# Mutating a minibinder against a Chitinophaga methyltransferase family protein

The target was a methyltransferase family protein from Chitinophaga, possibly a single domain of it.

Target sequence: MTNPFDMDEQQAKDLAAQLGKPQGEDGLKVADHMHVNNGEMSKHAIDVLNISEQDVILEIGPGNGGHAPYAIAKAAGTTYYGIDISATMVAAAKEKNTELIAANRAHFQLGDGITLPYQASFFNKVFTVNTLYFWQDYAQQLAEINRVMQPGGILCIAIRSKSFMEKLPFTKFGFRMFEANDVITLLLENGFTPMHVVKATEEGTTNSGEKFEKDRLLILATPVKGK

Starting binder sequence: SKIRAIIEILESLINIVDYADDIQELLKVIYKILKRRGFDEDAKAVREEIEKMDRKDAGKSKARQRKSFKNFLEFLIRKLREIERQ

Every structure and outcome here came from computational prediction, so the effects on binding are plausible guesses rather than measurements.

## The first helix and its neighbors

Trial 1 made two mutations in the binder's first helix, Ser12 to Ile and Tyr19 to Ile. Ser12 had hydrogen-bonded to the backbone of the target's Pro194, while Tyr19 had rested against the target's Val197 and Lys199. The variant ranked far lower than the starting design, which remained the baseline. It could not be placed reliably on the target. Ile lacks a hydroxyl and branches close to the backbone, so a lost hydrogen bond or crowding may have contributed, but neither mutation could be blamed alone.

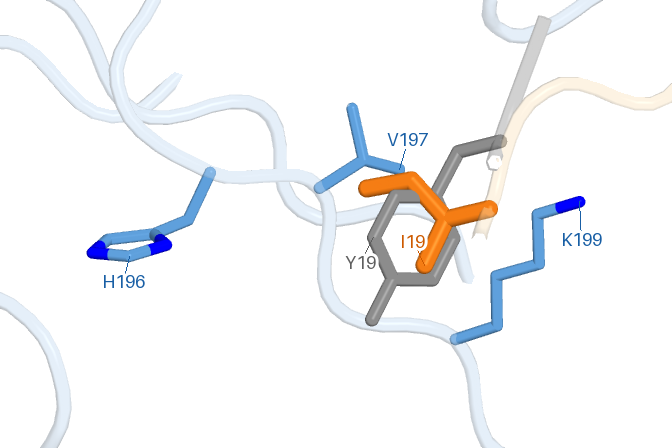
Tyr19 to Ile, with the old side chain in gray, the new one in orange, and the target's His196, Val197 and Lys199 in blue. Dashes in these pictures mark polar contacts in a single prediction; the description keeps to bonds found in a majority of the models.

Trial 2 paired Leu13 to Ile with Tyr19 to Arg. Leu13 had touched the target's Leu188, and Tyr19 its Val197 and Lys199. The pair was predicted to destabilize the complex greatly and was dropped. No dependable binding arrangement emerged. Arg may have been repelled by Lys199, or Ile may have fitted poorly against Leu188; the trial could not separate these possibilities.

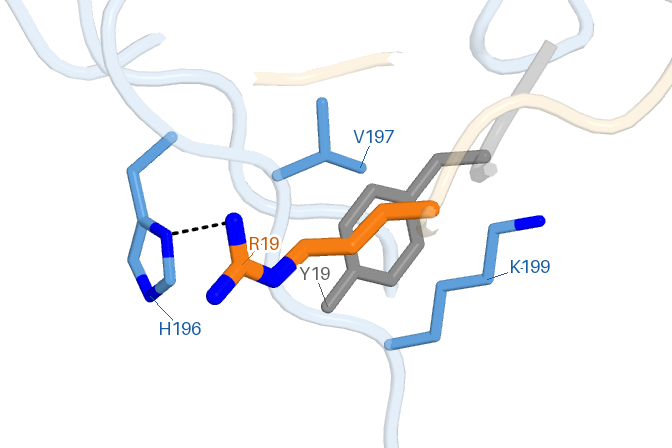
Tyr19 to Arg, beside the target's His196, Val197 and Lys199.

Trial 3 changed only Leu13 to Trp, again at the contact with the target's Leu188. This design was predicted to bind far worse than the baseline, and its position on the target was uncertain. Both side chains are hydrophobic, so the likelier problem was fitting a large, rigid ring system into a space suited to Leu.

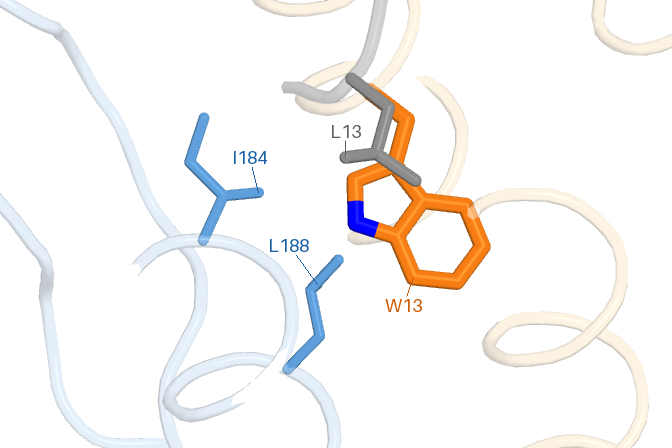
Leu13 to Trp, with the target's Ile184 and Leu188.

In trial 4, Tyr19 to Ala removed the ring that had lain against the target's Val197 and Lys199. The mutation was predicted to be harmless but offered no gain, so the baseline stood. Ala19 still touched Val197, and its backbone hydrogen-bonded to Lys199. The binder's Asp21 also gained a salt bridge with that lysine. These polar contacts may have compensated for the missing ring.

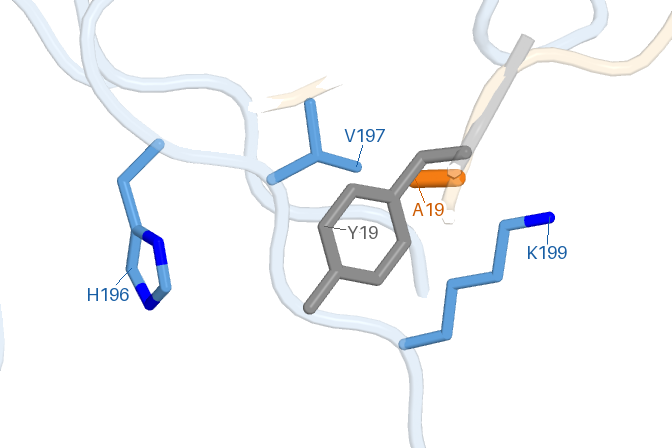
Tyr19 to Ala, near the target's His196, Val197 and Lys199.

Trial 5 combined Tyr19 to Ala with Ile33 to Leu. Ile33, in the binder's second helix, had shared the target's Leu188 with Leu13. The ranking was essentially unchanged, and neither mutation was kept. Ala19 and Asp21 behaved as in trial 4, Leu33 made no consistent target contact, and the backbone of the binder's Asp22 gained a hydrogen bond to the target's Asn181. The Ile33 contact therefore seemed dispensable, at least in this combination.

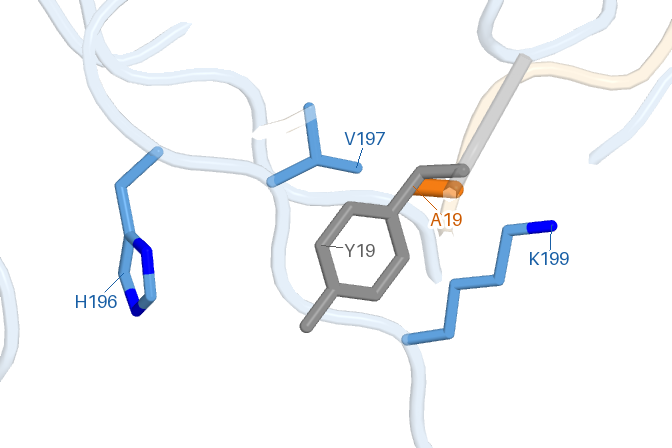
Tyr19 to Ala in the double mutant, with the target's His196, Val197 and Lys199.

Trial 6 returned to the contact with the target's Leu188 through Leu13 to Met. It ranked lower than the baseline and gave no trustworthy picture of the interface. Met is close to Leu in size but unbranched and more flexible. Together with the Trp result, this suggested that position 13 depended on shape as well as hydrophobicity.

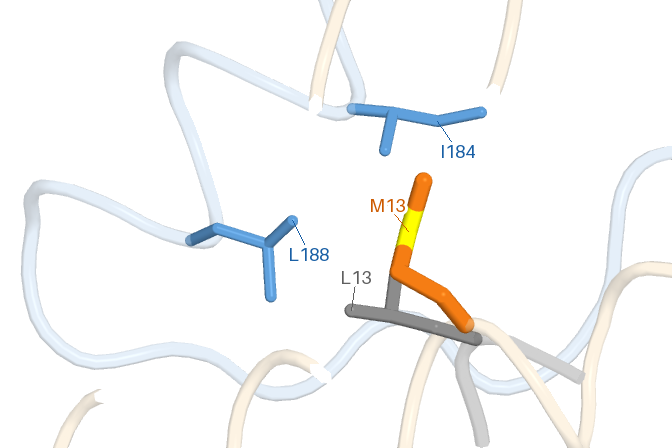
Leu13 to Met, next to the target's Ile184 and Leu188.

## The loop and the helix ends around it

Trial 7 introduced Leu26 to Asp early in the second helix, where Leu had only grazed the target's Asn181, Ile184 and Thr185. The mutation was predicted to be very harmful and was discarded. There was no reliable complex to inspect, and such light contacts hardly explained the loss. Leu26 may have supported the binder's own fold, or Asp may have put a charge where water could not easily reach it.

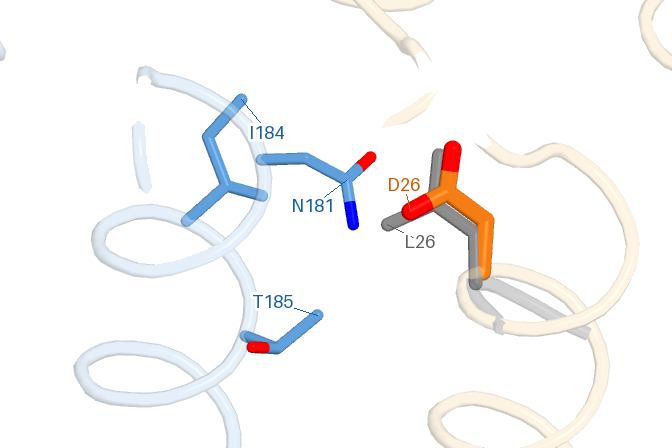
Leu26 to Asp, overlaid on the baseline's pose, with the target's Asn181, Ile184 and Thr185.

Trial 8 tested Glu25 to Asp, shortening a side chain that had brushed the target's Asn181 and Thr185. The variant was predicted to bind worse, so Glu stayed. Its placement was unresolved, but with the charge preserved, the cause may have been Asp's shorter reach or its lower tendency to form a helix.

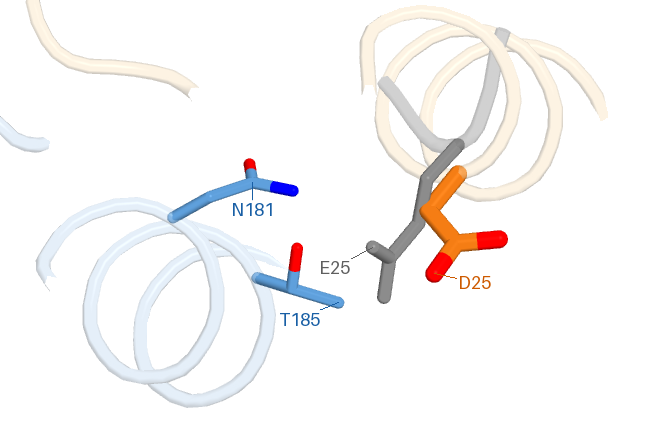
Glu25 to Asp, near the target's Asn181 and Thr185.

Trial 9 changed Asp21 to Ser in the loop between the first two helices, where Asp had made only faint contact with the target's Asn181. This design ranked higher and became the baseline. The backbones of the binder's Ser21 and Asp22 both now hydrogen-bonded to Asn181. Because these bonds used the main chain, the small, neutral Ser probably helped indirectly, by letting the loop settle against the target.

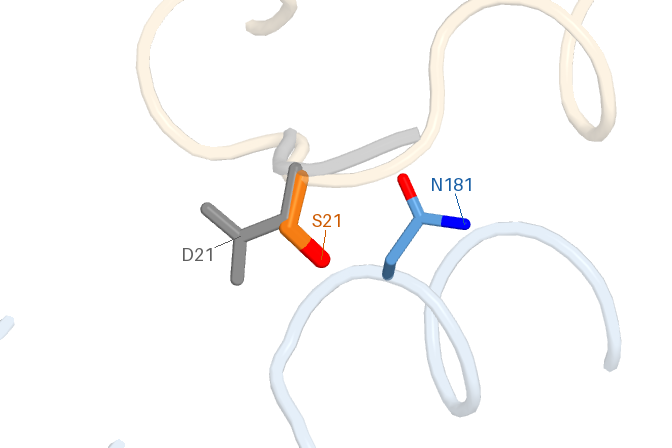
Asp21 to Ser, with the target's Asn181.

Trial 10 applied Tyr19 to Ala to the new baseline, in which the ring still met the target's Val197 and Lys199. The mutation was predicted to destabilize the complex, and Tyr was retained. Ala19 again touched Val197 and made a backbone hydrogen bond to Lys199. Ser21, however, could not supply the salt bridge that Asp21 had formed in trials 4 and 5, which may explain why a previously tolerated mutation now carried a cost.

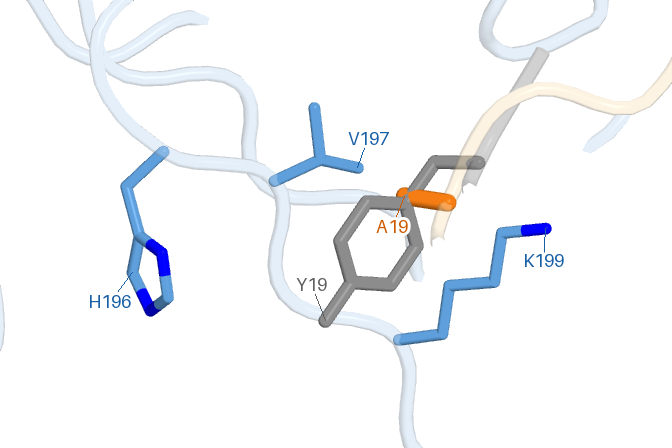
Tyr19 to Ala in the Ser21 design, beside the target's His196, Val197 and Lys199.

In trial 11, Ala20 to Ile enlarged a loop residue that had scarcely reached the target's Asn181. The design was predicted to bind far better and became the baseline, carrying Ile20 and Ser21. Ile20 itself only skimmed the target's Asn181 and Ile184. Elsewhere, the binder's Glu25 gained a hydrogen bond to Asn181 and contact with the target's Thr185. The binder's Val29 lost contact with Thr185, and its Lys32 lost a salt bridge with the target's Glu189. Ile20's own contacts seemed too slight for so large a gain; its bulk may have steadied the loop and adjusted how the second helix sat.

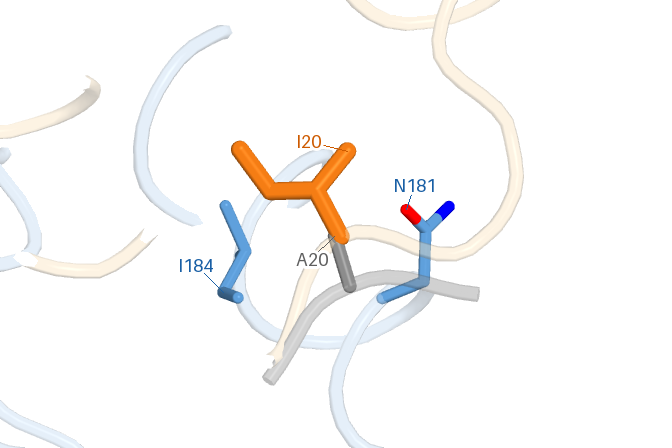
Ala20 to Ile, with the target's Asn181 and Ile184.

## Along the faces of both helices

Trial 12 made Ala5 to Gln and Ser12 to Ala in the first helix. Ala5 had lacked any lasting target contact, whereas Ser12 had hydrogen-bonded to the backbone of the target's Pro194. Together they were predicted to be helpful, and both entered the baseline. Gln5 hydrogen-bonded to the backbone of the target's Lys225, Ala12 nestled against its Met195, and the binder's Ile16 gained contact with the target's Val197. Gln's longer reach, closer packing around Ala12, or both could have accounted for the gain.

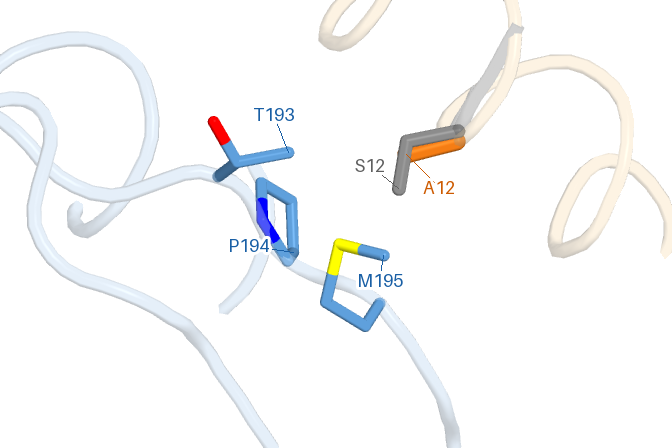
Ser12 to Ala, alongside the target's Thr193, Pro194 and Met195.

Trial 13 tested Val29 to Ile in the second helix, where Val had leaned on the target's Leu188 and Glu189. It ranked about level with the baseline and was not adopted. Ile29 kept both contacts and reached the target's Thr185, as did the binder's Leu26, but Tyr19 lost its packing against the target's Lys199. Gains on one helix may have been offset by the loss on the other.

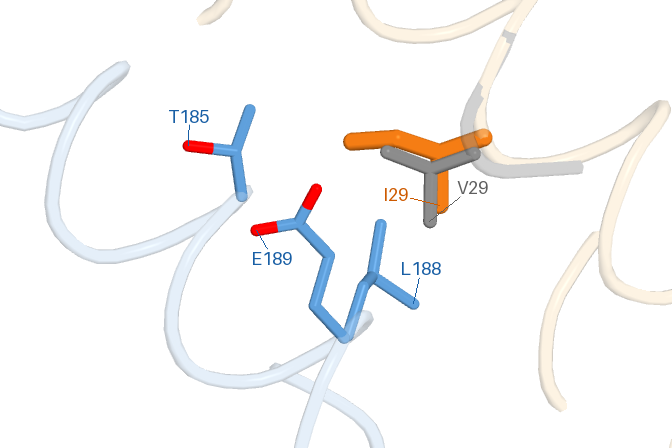
Val29 to Ile, with the target's Thr185, Leu188 and Glu189.

Trial 14 reversed a charge in the second helix with Arg37 to Glu. Arg had made only glancing contact with the target's Val224. Predicted binding was about the same, so the baseline kept Arg. Glu37 had no persistent partner on the target, although the binder's Ile9 picked up contact with the target's Leu188. Position 37 probably lay too near the edge of the interface for its charge to matter much.

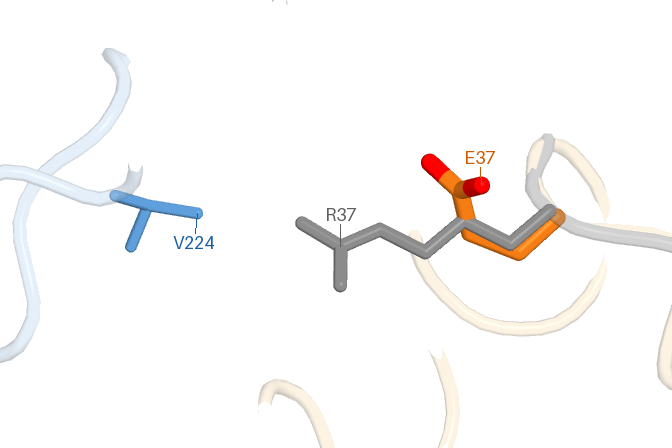
Arg37 to Glu, near the target's Val224.

Trial 15 combined Ala12 to Leu with Glu25 to Asp. Ala12 had sat against the target's Met195, while Glu25 had hydrogen-bonded to its Asn181 and touched its Thr185. The variant ranked far lower and was set aside, with no credible placement on the target. Leu may have crowded the first helix, and Asp may have fallen short of Asn181. Asp25 alone had been unfavorable in trial 8, but on an earlier baseline, so each mutation's share remained unknown.

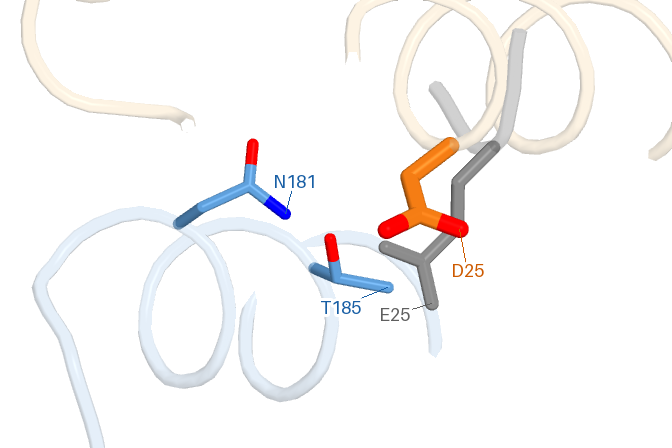
Glu25 to Asp, superimposed on the baseline's pose, with the target's Asn181 and Thr185.

## The whole interface

The best design came from trial 12 and carried Ala5 to Gln, Ser12 to Ala, Ala20 to Ile and Asp21 to Ser. It ranked far higher than the starting design, and its interface was predicted with confidence.

Final binder sequence: SKIRQIIEILEALINIVDYISDIQELLKVIYKILKRRGFDEDAKAVREEIEKMDRKDAGKSKARQRKSFKNFLEFLIRKLREIERQ

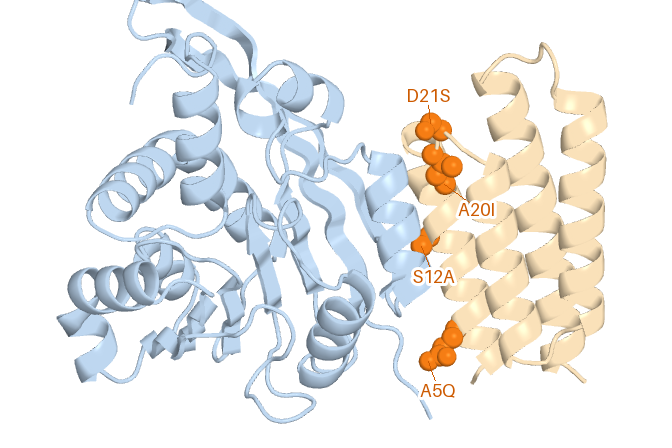
The final complex, with the target in pale blue, the binder in pale orange, and side chains that differ from the start as orange spheres.

The predictions favored a closely fitted hydrophobic center. The binder's Leu13, Val29 and Ile33 gathered around the target's Leu188, while Ile16 spanned the target's Ile184, Pro194, His196 and Val197. Leu was preferred at position 13, whereas 29 and 33 appeared to accept similar aliphatic side chains. Along the first helix, Ile9 met the target's Thr193, and a long polar Gln5 with a small Ala12 was favored as a pair. Tyr19 covered the target's Val197 and Lys199, and its ring mattered once Asp21 was gone.

Around the target's Asn181, the predictions favored a bulky hydrophobic Ile20, a small neutral Ser21, loop backbone available for hydrogen bonding, and the full length of Glu25. They argued against Trp or Met at binder position 13, Asp at 25 or 26, and Ala19 alongside Ser21. Larger hydrophobic residues at 12, Ile at 13, and Ile or Arg at 19 also looked risky, although each was tried only together with another mutation.